Shaping a nanobody against an Eggerthellaceae toxin

Our target is a toxin from the bacterial family Eggerthellaceae, or possibly one domain of it.

Target sequence: MDRVEVNPRIARRHPEIRADDVLHAWRNAIMLVERSADEAPDSLLVAVGFDSRGRLLEMVAVSTGIDSVHVFHAMTPPSKKTMKEMRWVR

The site spans several strands, with helices and loops alongside. Our binder is a nanobody, with binding loops CDR1, CDR2 and CDR3, and it starts without a reliably modelled position on the toxin.

Starting sequence: QVQLQESGGGLVQPGGSLRLSCAASGSISSALNLGWYRQAPGKQRELVAAIFSGDYTLYADSVKGRFTISRDNAKNTVYLQMNSLKPEDTAVYYCTAYLEEDLSYYWGQGTQVTVSS

Predicted starting complex, target first:
Amino acid sequence: MDRVEVNPRIARRHPEIRADDVLHAWRNAIMLVERSADEAPDSLLVAVGFDSRGRLLEMVAVSTGIDSVHVFHAMTPPSKKTMKEMRWVR
Amino acid sequence: QVQLQESGGGLVQPGGSLRLSCAASGSISSALNLGWYRQAPGKQRELVAAIFSGDYTLYADSVKGRFTISRDNAKNTVYLQMNSLKPEDTAVYYCTAYLEEDLSYYWGQGTQVTVSS
């Protein structure tokens, strides 16, 4: 993924999460899944990764081109839904 | 659970305008992402426009300056104003919502837009 744009709203909603934190976590994601439903014409990208301060971030993005994304949501810790989707170990 | 229903599509000549509406069966005020996608025959679906919380907007390069996304939270409705329409804008247009309260992605059934002489 060559280009990652971080929505500035993330830092306003979550002042503890800066754009640099999101970029680091995205670049080093430990899980990346497409969140799609049967009715959805396209999918969202959901990623989980550690930022440089050791926090586990959940991030959600839309694809904006072949090698580009716009991250519009981030949170720490990840939601229960996201952890459940990524977990396959009892 | 939210249902989305698009309307406002139709047949229009090049250079014309259409306004698409997307009515939601529930509140969209908590949406992290409201968007419009389109799919032309034989092509992959593509993002056309999105509006995020805080009214940040994003447009595909092919529609910048011609299309405008907007929302009316009181009416639970998302709009796409399409001006200066071109034949390459012909597609089924889908409304989408990603809601914060359930972290779920919703899609409408689509509305056909046809731009032809």

On the toxin, the strands include Leu44, Val60, Val62, His70 and Phe72, and the helices include Arg9, Arg12, Arg13 and Lys81. Residues are numbered sequentially along each chain, not by an antibody scheme. Every structure and every change in binding here is computed, and none has been checked by experiment.

1. It would seem from the prediction that p.Asn33Met leaves affinity for the target much higher. The nanobody now has a defined position, with Met33 in CDR1 resting against the toxin's Val62 and Phe72. A flexible, nonpolar side chain probably suits that greasy surface better than a polar amide. We keep Met33, and this becomes the best design so far.

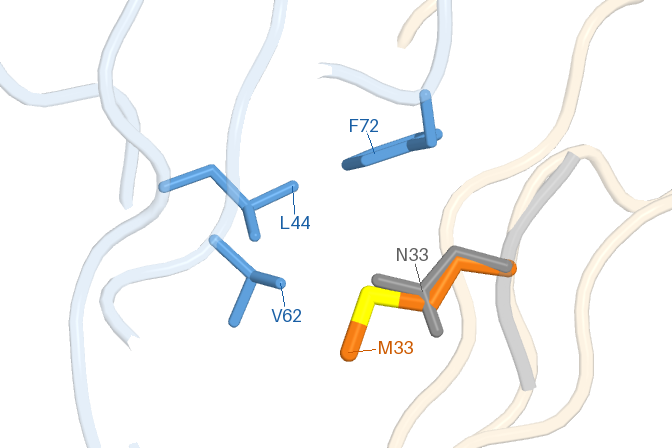
The p.Asn33Met substitution near toxin Leu44, Val62 and Phe72, with the old side chain gray, the new one orange and target residues blue. The close-ups each come from a single predicted structure, whose polar contacts are dashed; the text follows the consensus of the predictions, so the two can differ.

2. Applied to this binder, p.Phe52Trp + p.Ser104Ala is predicted to be highly detrimental to binding. In CDR2, Trp52 retains phenylalanine's contacts with the toxin's His70 and Phe72 and also reaches Arg9. In CDR3, alanine cannot make serine's hydrogen bond to the toxin's Lys81. Either the larger ring or the missing hydroxyl could be responsible, and we keep neither substitution.

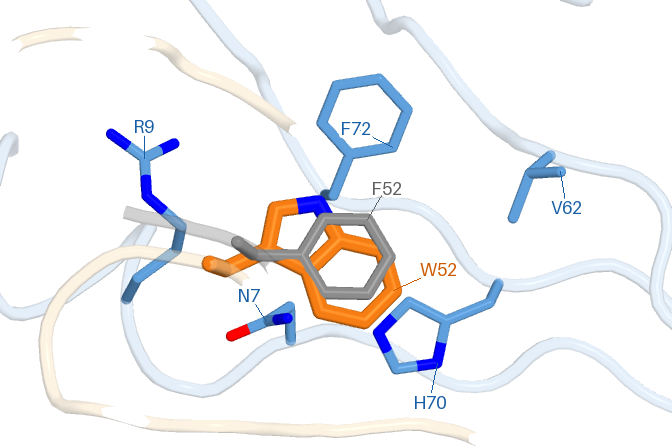
The p.Phe52Trp substitution, with toxin Arg9, His70 and Phe72.

3. Binding-wise, the p.Leu58Tyr + p.Tyr98Phe variant is predicted to be severely impaired. Previously, Leu58 in CDR2 touched the toxin's His70, while Tyr98 in CDR3 lay against its Leu44, Val60 and Phe72 and hydrogen-bonded to its Arg35. Now the nanobody cannot be placed reliably, so we cannot tell whether added bulk or the lost hydroxyl matters more. Both substitutions are dropped.

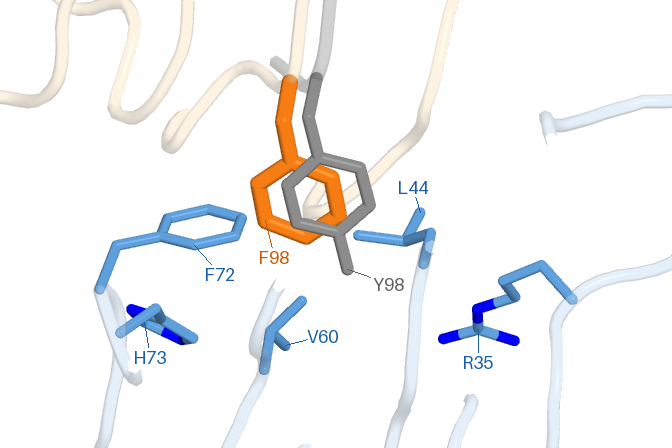
The p.Tyr98Phe substitution, with toxin Arg35, Leu44, Val60 and Phe72.

4. The modelled interaction between the target and the p.Asp102Trp variant suffers. Old and new side chains at this CDR3 position only graze the toxin's Lys81, but the binder's nearby Ser104 loses its hydrogen bond to that lysine. Perhaps the bulky ring disturbs the loop, or the negative charge was useful near a positive one. Asp102 stays.

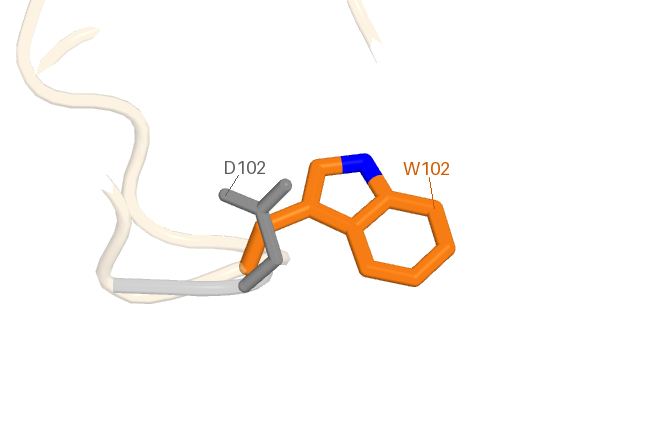
The p.Asp102Trp substitution, with no target residue near enough to be drawn.

5. Carrying p.Ser53Glu + p.Tyr105Leu, the binder is expected to attach more firmly. Ser53 in CDR2 merely touched the toxin's Arg9, whereas glutamate forms a salt bridge, a pairing of opposite charges, with its Arg13. In CDR3, Leu105 keeps tyrosine's contact with the toxin's Leu44 but gives up Ser43. The charge pairing is a plausible explanation, although this design cannot separate the substitutions. Both join the best design so far.

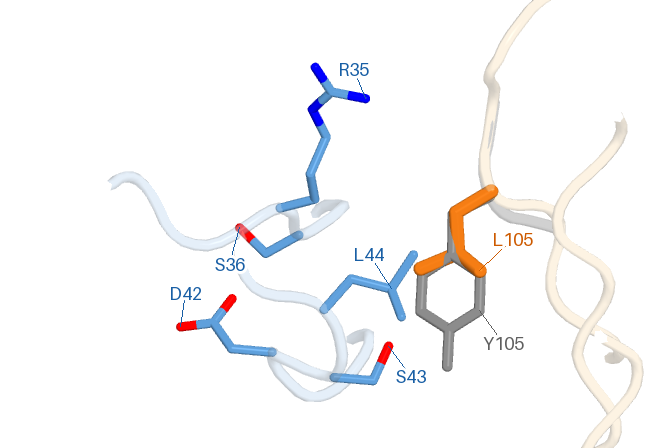
The p.Tyr105Leu substitution, with toxin Arg35, Ser43 and Leu44.

6. Our model estimates that p.Phe52Ile + p.Glu53Ser greatly diminishes binding. Isoleucine still meets the toxin's Phe72 but loses His70, and serine gives up the salt bridge to its Arg13, only brushing Arg9. CDR2 thus loses an aromatic ring and a charge together, and either may contribute. We retain Phe52 and Glu53.

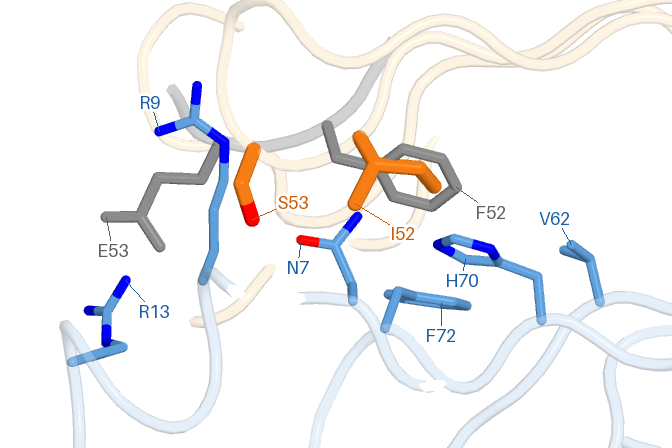
The p.Phe52Ile + p.Glu53Ser substitutions, with toxin Arg9, Arg13, His70 and Phe72.

7. The computed picture suggests that p.Tyr56Thr leaves affinity higher. Tyrosine at this CDR2 position hydrogen-bonded to the toxin's Glu5 and leaned on Asn7, Pro8 and His70. Threonine trades all that for a hydrogen bond to Asn7, while the binder's Glu53 gains a salt bridge to the toxin's Arg12. The smaller residue may let the loop settle more favorably, so touching more surface is not automatically better. Thr56 is carried forward.

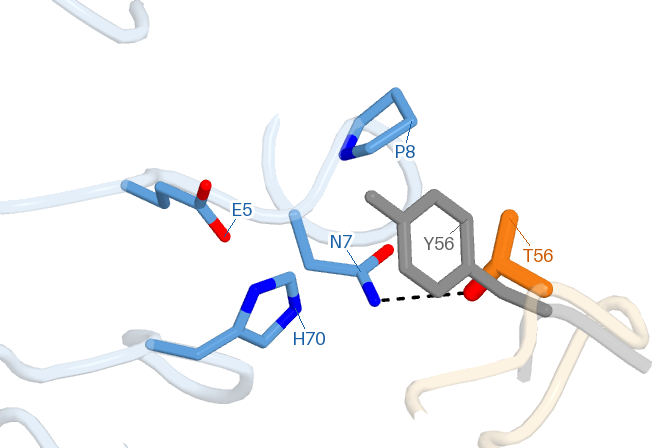
The p.Tyr56Thr substitution, with toxin Glu5, Asn7, Pro8 and His70.

8. In this new background, p.Leu32Phe is predicted to be detrimental to binding. Leucine in CDR1 sits against the toxin's Phe72 and His73, and phenylalanine extends from there to Arg9 and Arg13. Meanwhile, the binder's Glu53 loses its salt bridge to the toxin's Arg12. The ring may be crowding the arginines that the glutamate pairs with, and we stay with Leu32.

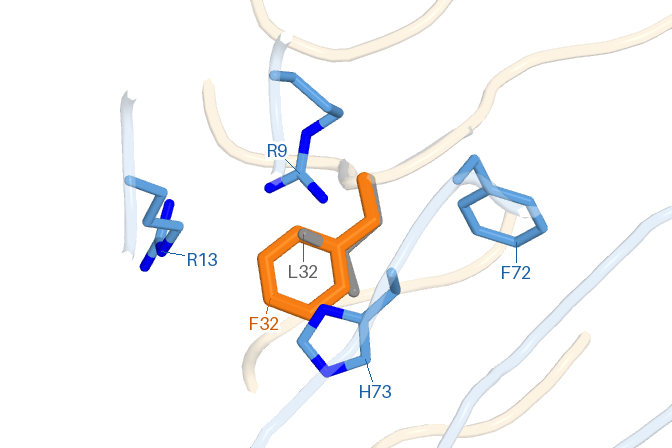
The p.Leu32Phe substitution, with toxin Arg9, Arg13, Phe72 and His73.

9. In terms of predicted binding, the p.Glu53Ile variant is badly impaired. In the best design so far, this glutamate forms salt bridges with the toxin's Arg9, Arg12 and Arg13. Isoleucine only rests against Arg13 and offers no charge. Since nothing else is substituted, we have direct support for the value of glutamate beside this positive cluster, and it remains.

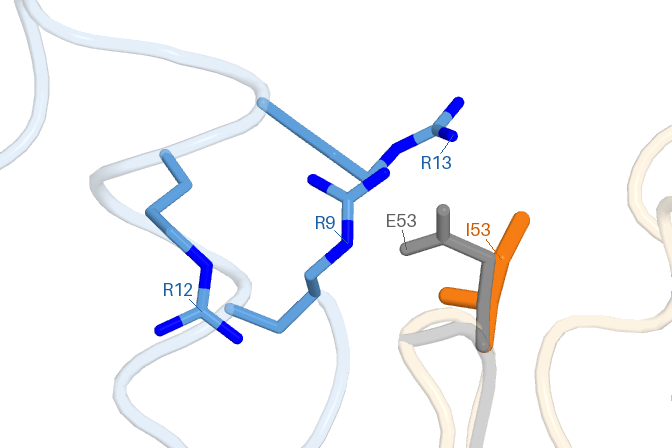
The p.Glu53Ile substitution, with toxin Arg9, Arg12 and Arg13.

10. The interaction with the target is predicted to suffer in the p.Phe52Met variant. Methionine holds on to the toxin's Phe72 but not His70. The binder also loses Glu53's salt bridge to the toxin's Arg12 and Thr56's hydrogen bond to its Asn7. Being nonpolar appears insufficient here, perhaps because the flat ring helps position the rest of CDR2. We keep Phe52.

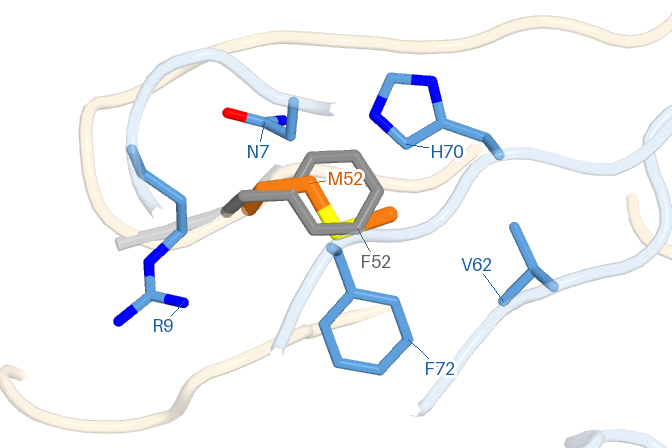
The p.Phe52Met substitution, with toxin Asn7, His70 and Phe72.

11. With p.Phe52Ser, the binder is expected to attach far less firmly. Serine hydrogen-bonds to the toxin's Asn7 but abandons both His70 and Phe72. The same bonds from the binder's Glu53 and Thr56 disappear, as does Met33's contact with the toxin's Leu44. A small polar group probably leaves this space poorly filled, and the substitution is discarded.

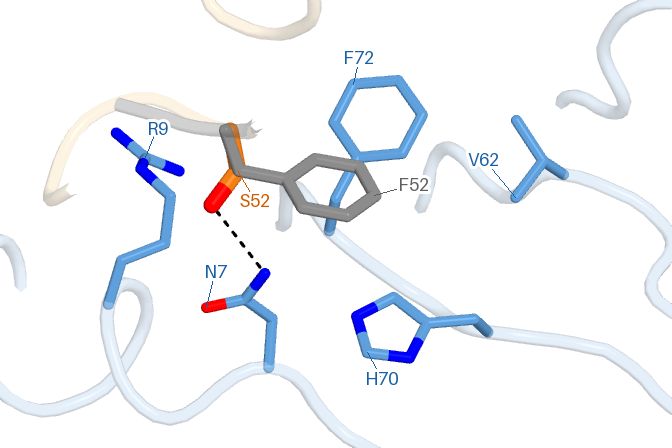
The p.Phe52Ser substitution, with toxin Asn7, Val62, His70 and Phe72.

12. By our model's estimate, p.Glu100Pro + p.Leu105Val diminishes binding. Both positions lie in CDR3. Proline removes Glu100's salt bridge to the toxin's Arg13 and makes no lasting contact, while valine still reaches its Leu44. The backbone of the binder's Leu103 also loses its hydrogen bond to the toxin's Lys81. Lost charge and a constrained loop are plausible causes, though the shorter valine may contribute. Neither is retained.

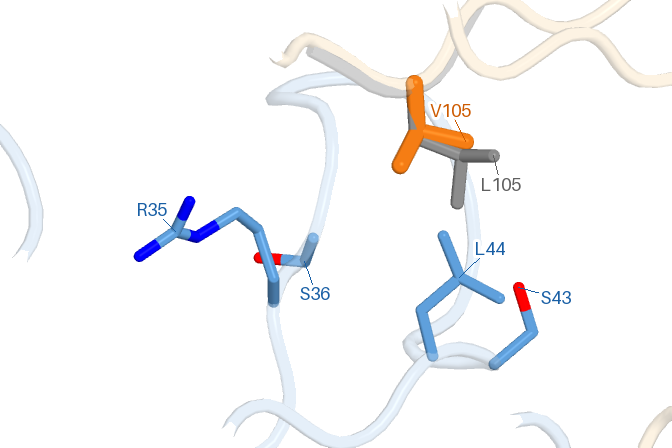
The p.Leu105Val substitution, with toxin Arg35, Ser43 and Leu44.

13. It would seem that p.Phe52Glu leaves predicted affinity much lower. Glutamate hydrogen-bonds to the toxin's Asn7 and His70 and still touches Phe72, yet the binder's Met33, Glu53 and Thr56 suffer the same losses as with serine. A charged group is probably costly against this largely nonpolar patch, however well it serves one position along. Phe52 stays in place.

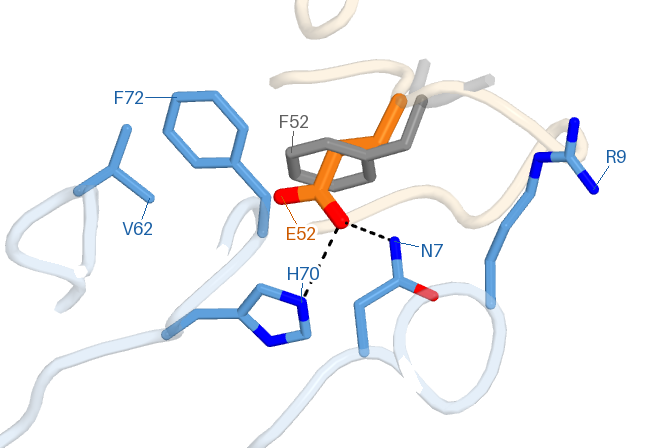
The p.Phe52Glu substitution, with toxin Asn7, His70 and Phe72.

14. Applied to the best design so far, p.Leu32Met + p.Leu103Ile is predicted to be detrimental to binding. Met32 adds the toxin's Arg9 to leucine's contacts, and Ile103 preserves the backbone hydrogen bond to its Lys81 while also leaning on that residue. However, the binder's Glu53 trades its salt bridge with the toxin's Arg12 for a backbone hydrogen bond, and Ser104 loses its bond to Lys81. Those losses may outweigh the gains. We cannot assign the effect to either substitution, and both leucines remain.

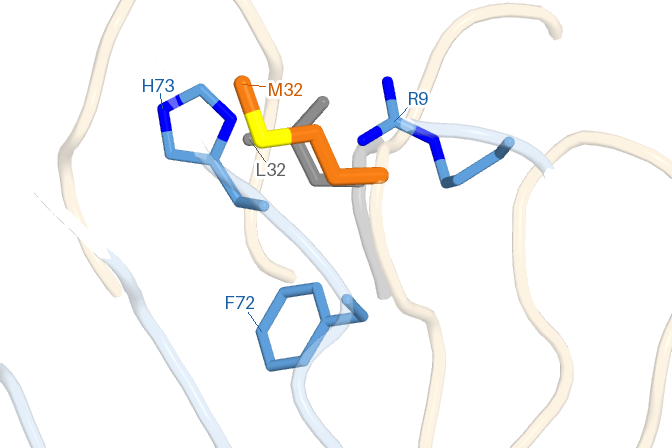
The p.Leu32Met substitution, with toxin Arg9, Phe72 and His73.

15. Binding-wise, the p.Leu58Ile variant is essentially unchanged in the prediction. Leucine touches the toxin's Thr64 and His70, and isoleucine keeps only His70. The side chains are alike in size and greasiness, and the Thr64 contact apparently matters little. With no clear gain, we continue with Leu58.

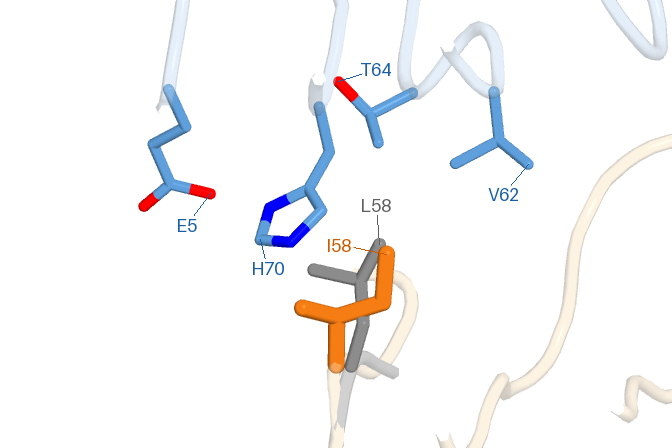
The p.Leu58Ile substitution, with toxin Val62, Thr64 and His70.

16. The computed interaction between the target and the p.Phe52Tyr variant suffers. Tyrosine meets the toxin's His70 and Phe72 just as phenylalanine does, so its own contacts do not explain the result. The added hydroxyl finds no hydrogen-bond partner on the target and may nudge the loop, since the binder's Glu53 loses its salt bridge to the toxin's Arg12. We leave Phe52 as it is.

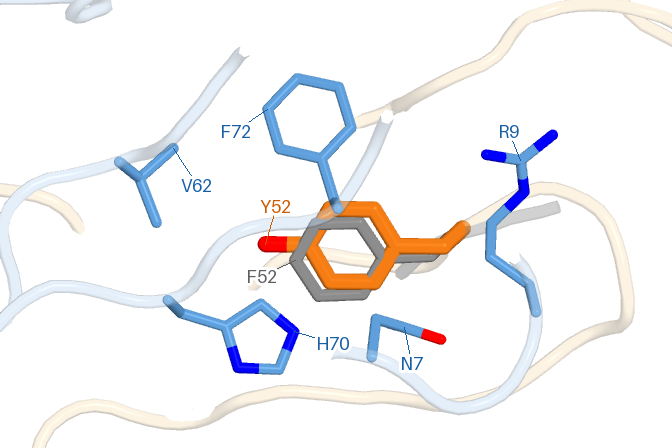
The p.Phe52Tyr substitution, with toxin Arg9, His70 and Phe72.

17. Carrying p.Glu53Leu, the binder is predicted to attach less firmly. Leucine lies against the toxin's Arg9 and makes a backbone hydrogen bond to it, but the salt bridges are gone. That bond may help explain why the setback is milder than with isoleucine, though neither nonpolar residue appears to make up for the charge. Glu53 is retained.

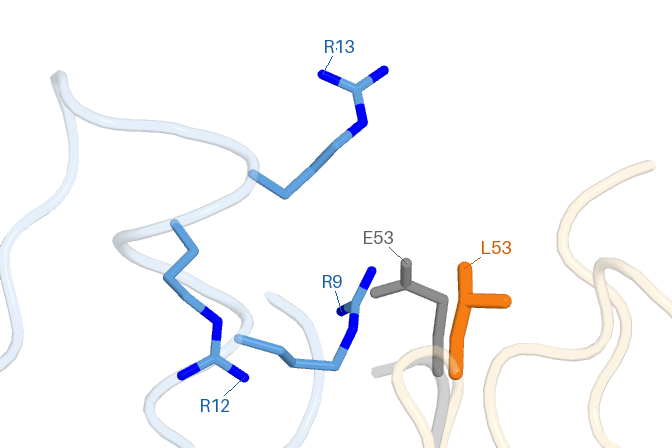
The p.Glu53Leu substitution, with toxin Arg9, Arg12 and Arg13.

The best design overall is therefore design 7, carrying p.Asn33Met + p.Ser53Glu + p.Tyr56Thr + p.Tyr105Leu. It has a confidently modelled interface and is predicted to bind far better than the starting nanobody.

Final sequence: QVQLQESGGGLVQPGGSLRLSCAASGSISSALMLGWYRQAPGKQRELVAAIFEGDTTLYADSVKGRFTISRDNAKNTVYLQMNSLKPEDTAVYYCTAYLEEDLSLYWGQGTQVTVSS

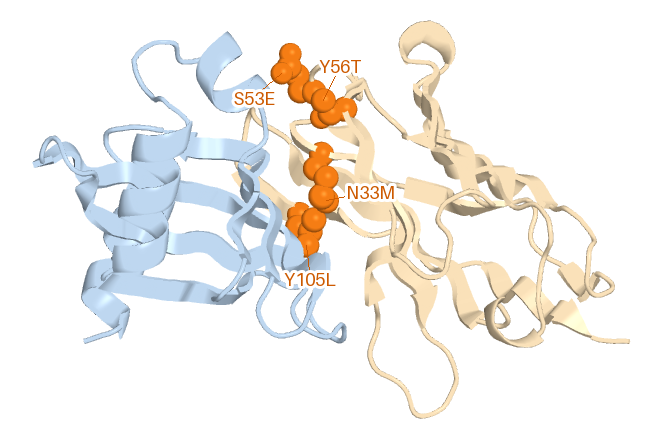
The whole final complex, with the target pale blue, the binder pale orange and side chains that differ from the start as orange spheres.

So what does this target want? The predictions favor nonpolar and aromatic cover over the toxin's strands, where the binder's Leu32, Met33, Phe52 and Tyr98 converge on Phe72, and Leu105 meets Leu44. Methionine at binder position 33 brings a large predicted gain on its own. Position 52 does best with phenylalanine, while position 58 accepts leucine or isoleucine. The nanobody's framework adds contacts through Tyr37, Arg45, Leu47 and Trp107, whose preferences are untested.

Around that core, the predictions favor negative charge facing the toxin's arginines, most clearly from the binder's Glu53 and probably from Glu100. They also favor a small threonine at position 56, bonding to the toxin's Asn7, and a CDR3 that keeps its hydrogen bonds to the toxin's Lys81.

They argue against replacing the binder's Phe52, especially with serine or glutamate, against nonpolar residues at position 53, and against bulky rings at positions 32 and 102. Above all, they disfavor gaining a local contact at the expense of the surrounding salt bridges and hydrogen bonds.